How does a protein get a grip on a surface that offers small side chains, exposed backbone and one greasy methionine, with charged residues around the rim? That is the problem at this site on a eukaryotic BolA-like protein, where a helix runs through a short loop into a strand. Covering such a surface displaces water, and any polar group that gets buried needs a new partner.

Here is the target: MATETISAAQPVEHAIKAKLTALLMPSELTITNDSWQHRHHAPMRAQGGGSGETHFTVKVISEAFHGKSSMQRHRMIYAALSDEFQNGLHALSLHTKTPQESQKASDAQSS

And here is our starting binder, a nanobody: ELQLVESGGGLVQAGGSLTVSCAASGFTFSNSVSGWSRQAPGKERELVAAISSGGSTYYADTVKGRFTISRDNAKNTLYLQMNSLKPEDTAMYYCAKARPSGSPYRRYWGQGTQVTVSG

We number each chain sequentially, without an antibody scheme. Every structure and outcome here is a model's prediction, plausible but untested by experiment. Each round makes replacements in the best nanobody so far, which we call the incumbent.

## Round 1: A50L and Y105H

We begin with A50L in CDR2 and Y105H in CDR3. The alanine rests on target M25, while the tyrosine lies against target T21, P26 and L29 and hydrogen-bonds to the P26 backbone. The pair is predicted to be deleterious. No reliable pose emerges, but histidine may fall short of the tyrosine's contacts, or leucine may crowd the methionine.

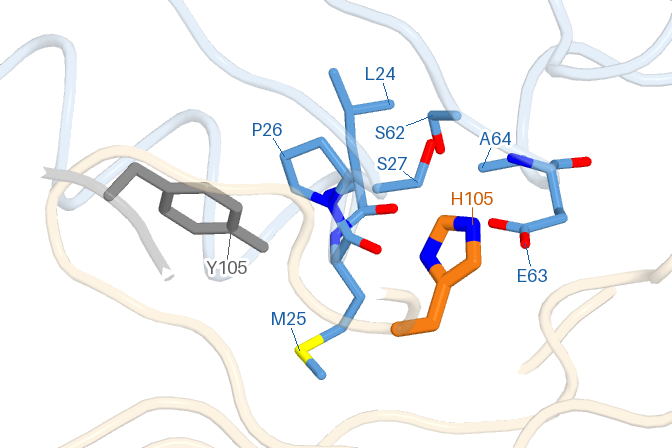
Y105H is overlaid on the incumbent's pose near target M25, P26 and S27, with the old side chain gray, the new one orange and target residues blue. Each close-up shows one of several predicted models, with close polar atoms joined by dashes; the text follows the consensus of the predictions, so the two can differ.

## Round 2: S52T and R107A

S52T alters a CDR2 serine that grazes target A22. R107A removes a CDR3 arginine that lies along target M25, P26 and S27, hydrogen-bonds to the backbone of M25 and P26, and forms a salt bridge with E63. Predicted binding is weaker. The variant's placement is uncertain, though alanine clearly cannot supply those polar interactions.

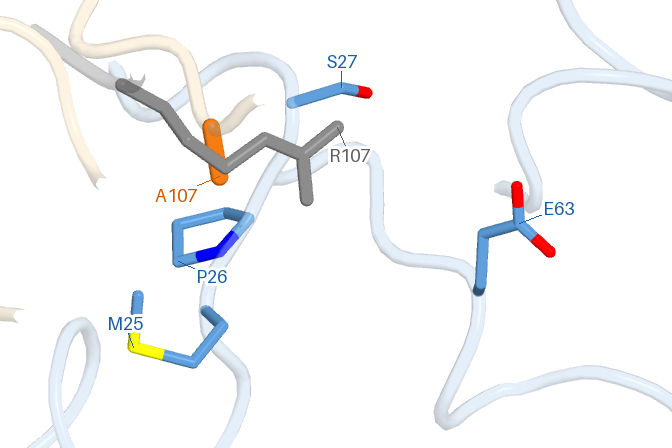
R107A appears beside target M25, P26, S27 and E63.

## Round 3: S101Q and Y105R

Within CDR3, S101Q lengthens a serine that skims target H14 and K17, and Y105R exchanges the ring on target P26 for a flexible cation. The modelled interface deteriorates. With no dependable geometry, we can only suspect that the flat ring is missed.

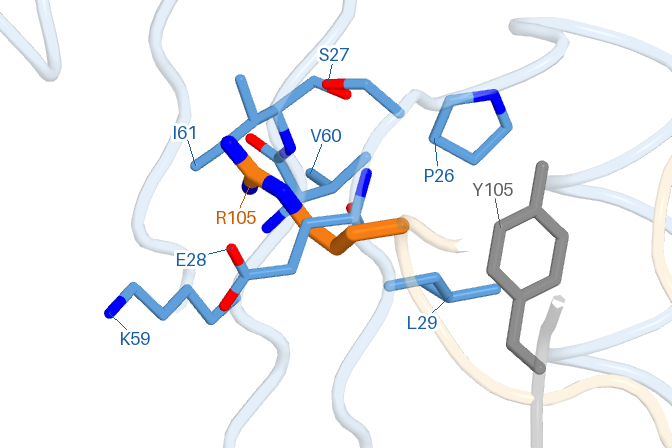
Y105R is overlaid on the incumbent's pose near target P26 through L29.

## Round 4: S52D and R107A

S52D puts a negative charge beside target A22, while R107A takes away the partner of target E63. The combination is predicted to be deleterious, and its contacts are unresolved. The missing arginine, shared with round 2, is the simplest explanation.

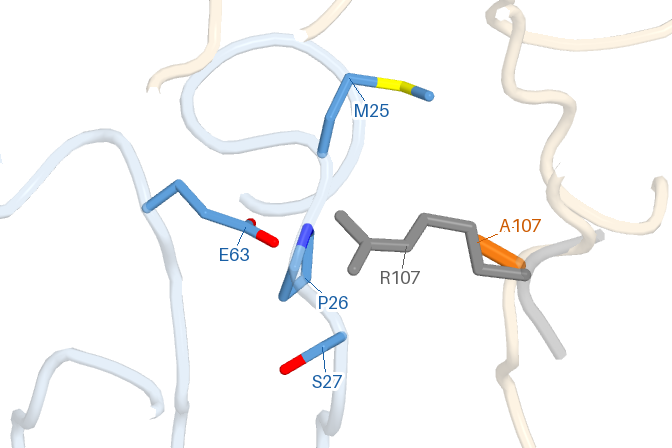
R107A is superimposed on the incumbent's pose beside target M25 and E63.

## Round 5: S101L and R107Y

Now S101L places a hydrophobic group near target H14 and K17, and R107Y trades the salt-bridging arginine for an aromatic ring. Predicted binding weakens, with no trustworthy pose. Bulk may be a poor substitute for charge, although the leucine could also contribute.

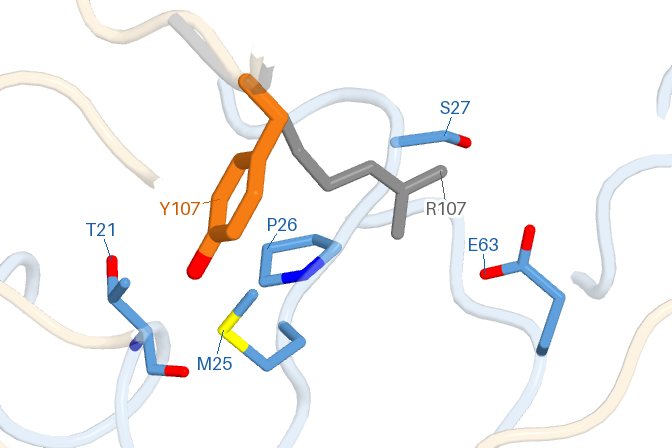
R107Y is overlaid on the incumbent's pose near target M25, P26 and E63.

## Round 6: G35L and A50F

G35L in CDR1 and A50F in CDR2 both add bulk around target M25, which the glycine brushes and the alanine rests against. Here the modelled interface deteriorates. The model cannot settle on an arrangement; perhaps those small residues leave room that the methionine needs.

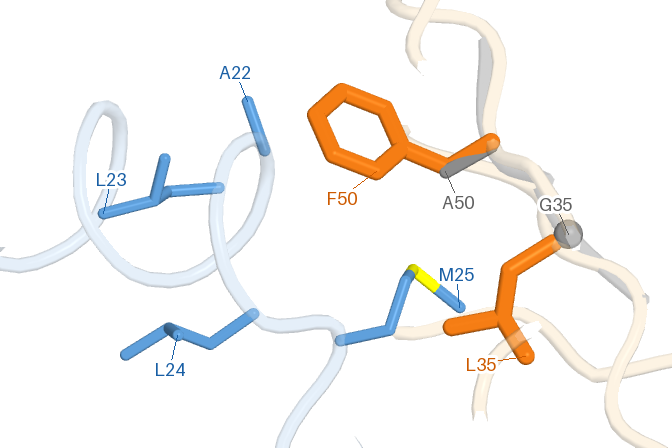
A50F and G35L are set on the incumbent's pose near target A22 through M25.

## Round 7: G35W and S103D

G35W puts an indole where glycine just reaches target M25. S103D adds charge at a CDR3 position with no consistent target contact. Together they are predicted to be deleterious. Crowding at position 35 would fit both this round and the previous one, but we have no firm structure to check.

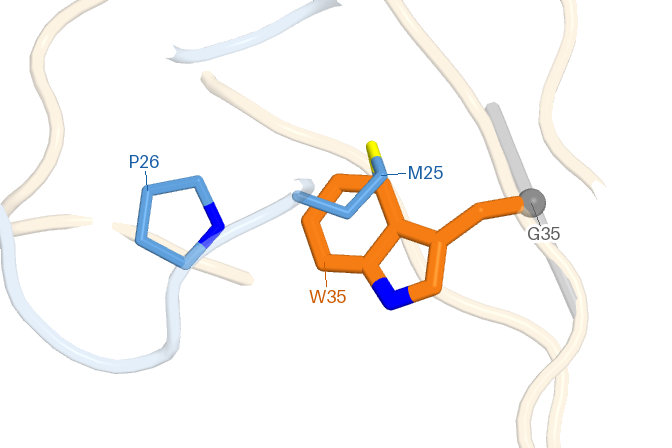
G35W is overlaid on the incumbent's pose beside target M25 and P26.

## Round 8: V33T and S52T

V33T gives a hydroxyl to a CDR1 position that sits against target T21, A22 and M25. S52T adds a methyl to the serine grazing target A22. The modelled interface improves, and both replacements enter the incumbent.

Binder T33 stays on target T21 and A22 but leaves M25, while binder T52 still only grazes A22. Elsewhere, binder S103 gains a backbone hydrogen bond to target K17, binder E44 loses its hydrogen bond to target H66, and binder P100 comes off target A18 and T21. Threonine keeps valine's branched shape and may better suit a partly polar helix face. Still, these mixed changes don't clearly explain the gain, and neither replacement can claim it alone.

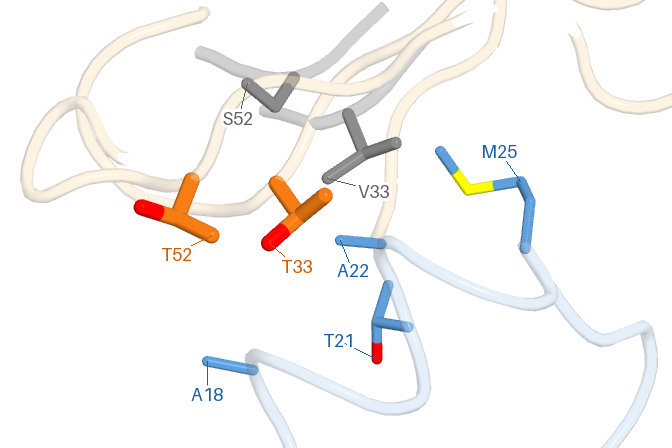
V33T and S52T appear with target A18, T21, A22 and M25.

## Round 9: S34M and A98M

From this new incumbent, S34M extends a CDR1 serine lightly touching target M25, and A98M extends a CDR3 alanine that now just reaches target T21. Predicted binding is much weaker, and no convincing pose appears. Position 34 usually faces a nanobody's core, so a change there might shift CDR1, but we cannot separate the two effects.

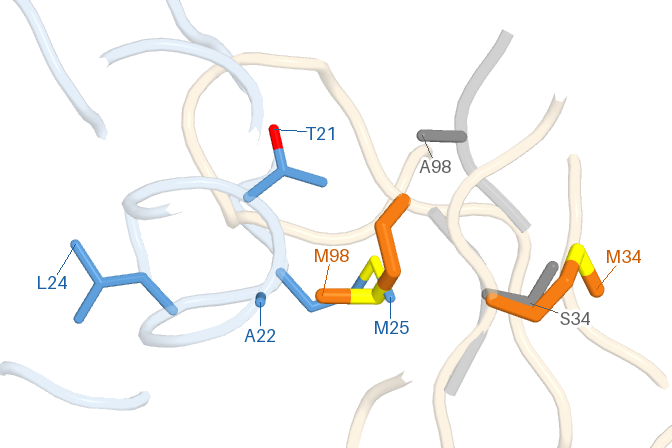
A98M and S34M are overlaid on the incumbent's pose near target T21 and M25.

## Round 10: N31D and P104T

N31D in CDR1 and P104T in CDR3 change residues that make no lasting contact with the target. They are predicted to be strongly deleterious. Contacts don't explain this, and the pose is uncertain. Losing proline might loosen CDR3, or the added charge might be unfavorable.

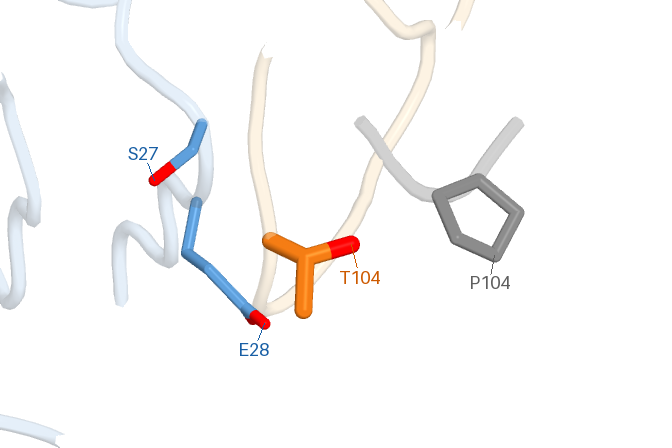
P104T is superimposed on the incumbent's pose beside target S27 and E28.

## Round 11: A98M and R107A

A98M again enlarges the alanine near target T21. Its companion, R107A, removes the hydrogen bond to the target's M25 backbone and the salt bridge to E63. The modelled interface deteriorates sharply, leaving no clear placement. Loss of the arginine is again a reasonable suspect.

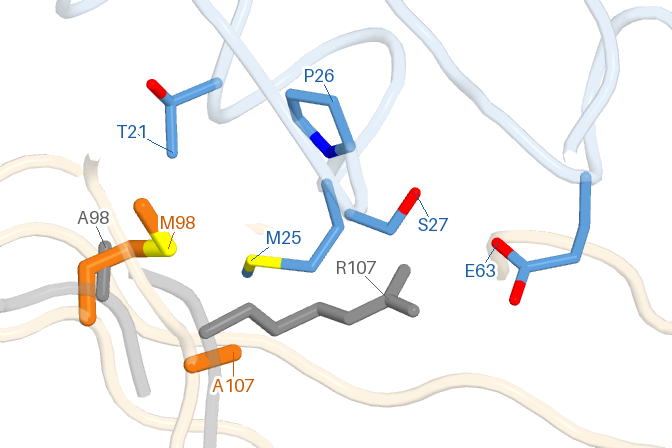
R107A and A98M are set on the incumbent's pose near target T21, M25 and E63.

## Round 12: Y105G and R107A

Y105G deletes a ring that now spans target T21 and P26 through L29, and R107A shortens the arginine lying along target M25 to S27. Predicted binding is far weaker. The geometry is unreliable, but much of CDR3's contact surface is presumably gone, and glycine may add flexibility.

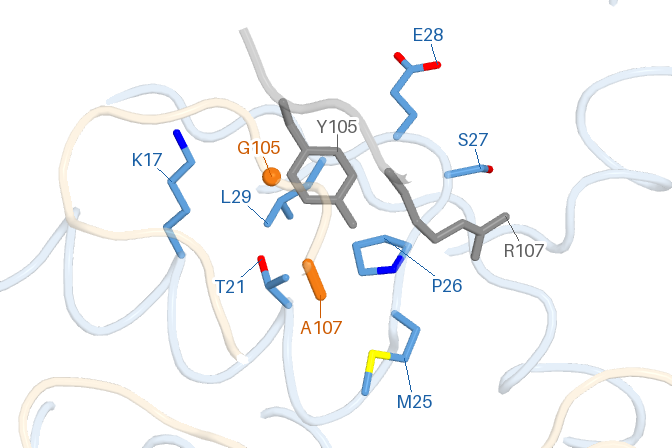
Y105G and R107A appear with target K17, T21 and M25 through L29.

## Round 13: T52F and Y105T

T52F introduces a ring where threonine skims target A22, while Y105T removes one from the target's loop and strand. This exchange is predicted to be highly deleterious, and the new contacts cannot be assigned. Threonine probably lacks the tyrosine's reach, and phenylalanine may crowd the helix.

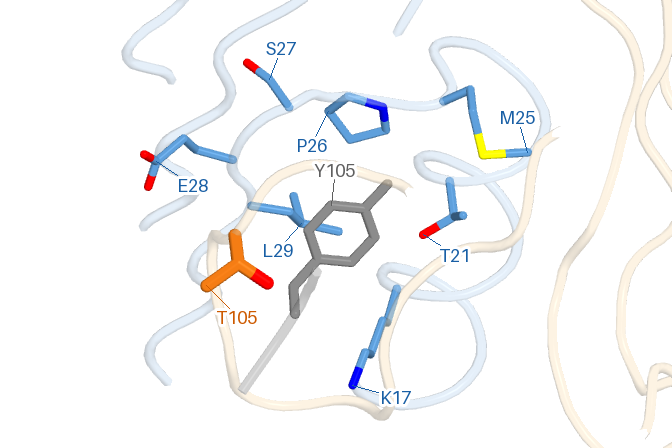
Y105T is overlaid on the incumbent's pose near target T21, P26 and L29.

## Round 14: Y105F and R107Y

Y105F keeps the ring but drops the hydroxyl of the tyrosine that hydrogen-bonds to target P26. R107Y removes the charge facing target E63. The modelled interface deteriorates markedly, with no secure pose. Because the arginine goes too, we cannot conclude that the hydroxyl itself matters.

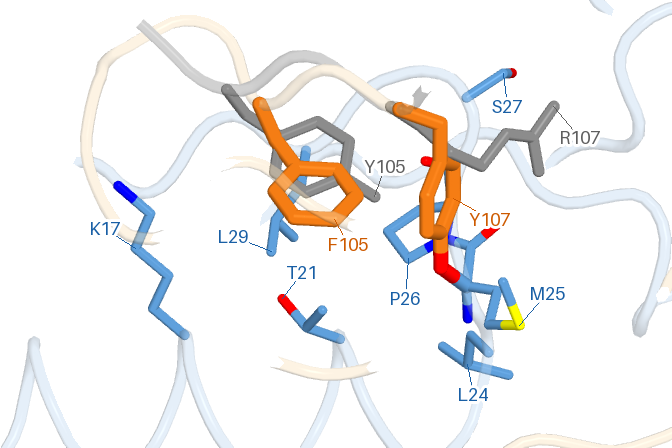
Y105F and R107Y appear beside target T21, M25, P26 and L29.

## Round 15: Y58F and Y105K

Y58F takes the hydroxyl from a CDR2 tyrosine resting on target A22, and Y105K substitutes lysine for the ring along target P26 to L29. Predicted binding becomes much weaker. The arrangement is unresolved, but as in round 3, a flexible cation may be a poor stand-in for that ring.

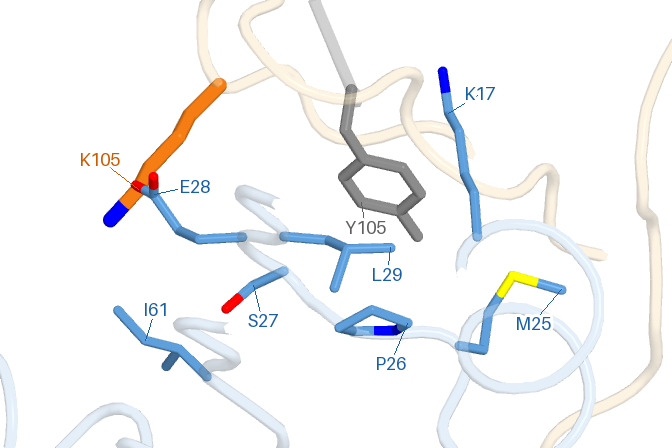
Y105K is superimposed on the incumbent's pose near target K17, P26 and L29.

## Round 16: Y58N and A98M

Y58N puts a small amide in place of the ring on target A22, and A98M lengthens the alanine at the edge of target T21. The pair is predicted to be strongly beneficial, and both replacements join the incumbent.

Binder N58 keeps contact with target A22 and hydrogen-bonds to its backbone, while binder M98 lies across target T21, M25 and P26. Binder T33 leaves A22 and gains a hydrogen bond to target T21. In CDR3, P100 takes over from S103 in making a backbone hydrogen bond to target K17, P104 meets target E28, and Y105 leaves target T21.

Plausibly, methionine fills a gap while asparagine satisfies exposed backbone. Yet A98M also appears in the losing variants of rounds 9 and 11, so the credit belongs to the pair.

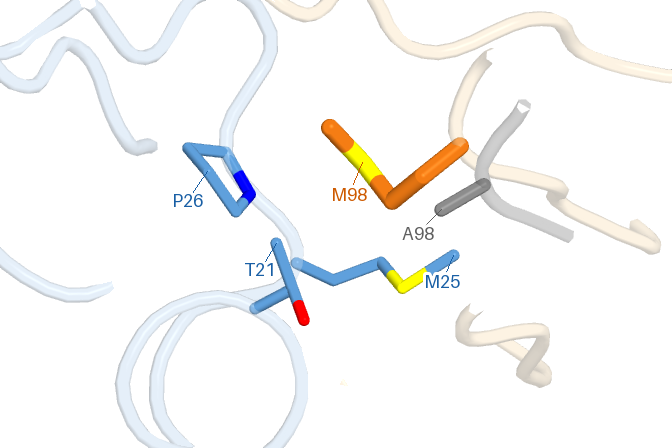
A98M appears with target T21, M25 and P26.

## Round 17: T33S and M98W

T33S trims the threonine hydrogen-bonded to target T21, and M98W enlarges the methionine covering target T21, M25 and P26. Predicted binding is far weaker.

Binder W98 keeps those contacts and even hydrogen-bonds to the target's P26 backbone, and binder Y105 returns to target T21. However, binder S33 touches T21 without the hydrogen bond, binder L47 loses target L24, and binder A96 and R107 no longer rest on target M25. The rigid indole may wedge its neighbors away, though the serine could share the blame.

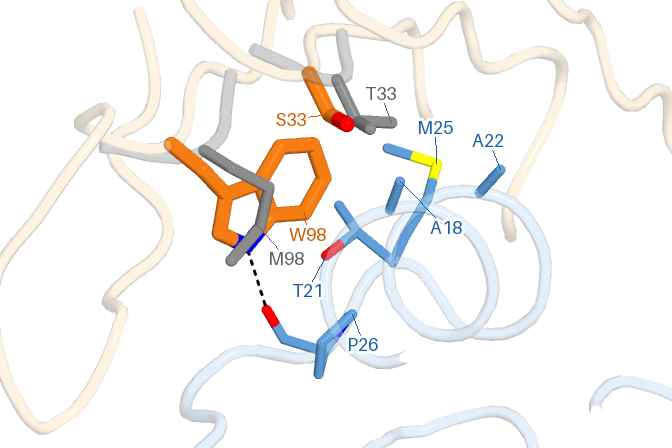
M98W and T33S appear beside target T21, A22, M25 and P26.

## What this target asks of a binder

The best design comes from round 16 and carries V33T, S52T, Y58N and A98M. Its predicted binding is much stronger than the starting nanobody's, although confidence in the modelled interface is only moderate.

Here is its sequence: ELQLVESGGGLVQAGGSLTVSCAASGFTFSNSTSGWSRQAPGKERELVAAITSGGSTNYADTVKGRFTISRDNAKNTLYLQMNSLKPEDTAMYYCAKMRPSGSPYRRYWGQGTQVTVSG

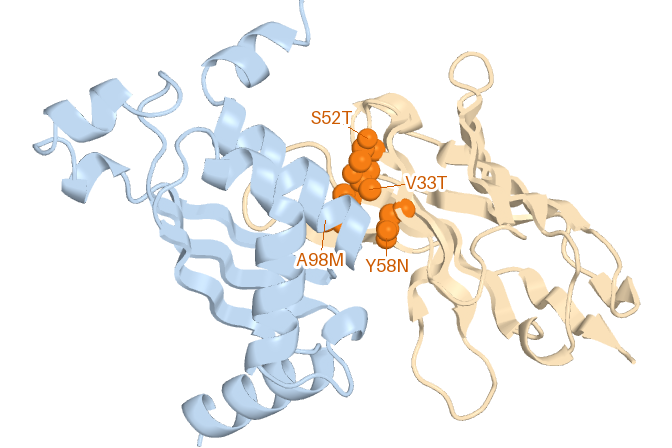
The final complex shows the target in pale blue and the binder in pale orange, with side chains changed from the start as orange spheres.

Along the target's helix, the predictions favor compact hydrogen-bonding side chains: binder T33 against target T21, and binder N58 against target A22. Around target M25, they favor hydrophobic contact from binder L47, A96 and a flexible M98.

Along the target's loop and strand, they favor keeping binder Y105 and R107. In the final model these pair backbone to backbone with target L29 and S27, respectively, and the arginine forms its salt bridge with target E63. Binder R106 adds a salt bridge to target E28, and binder E44 hydrogen-bonds to target Q100.

The cautions all come from paired replacements, so each is an inference. The predictions favor keeping binder positions 35 and 50 small, and leaving N31, S34 and P104 alone. They disfavor giving up the tyrosine at 105 or the arginine at 107, and they argue against a bulky ring at 98, even one that brings a new hydrogen bond.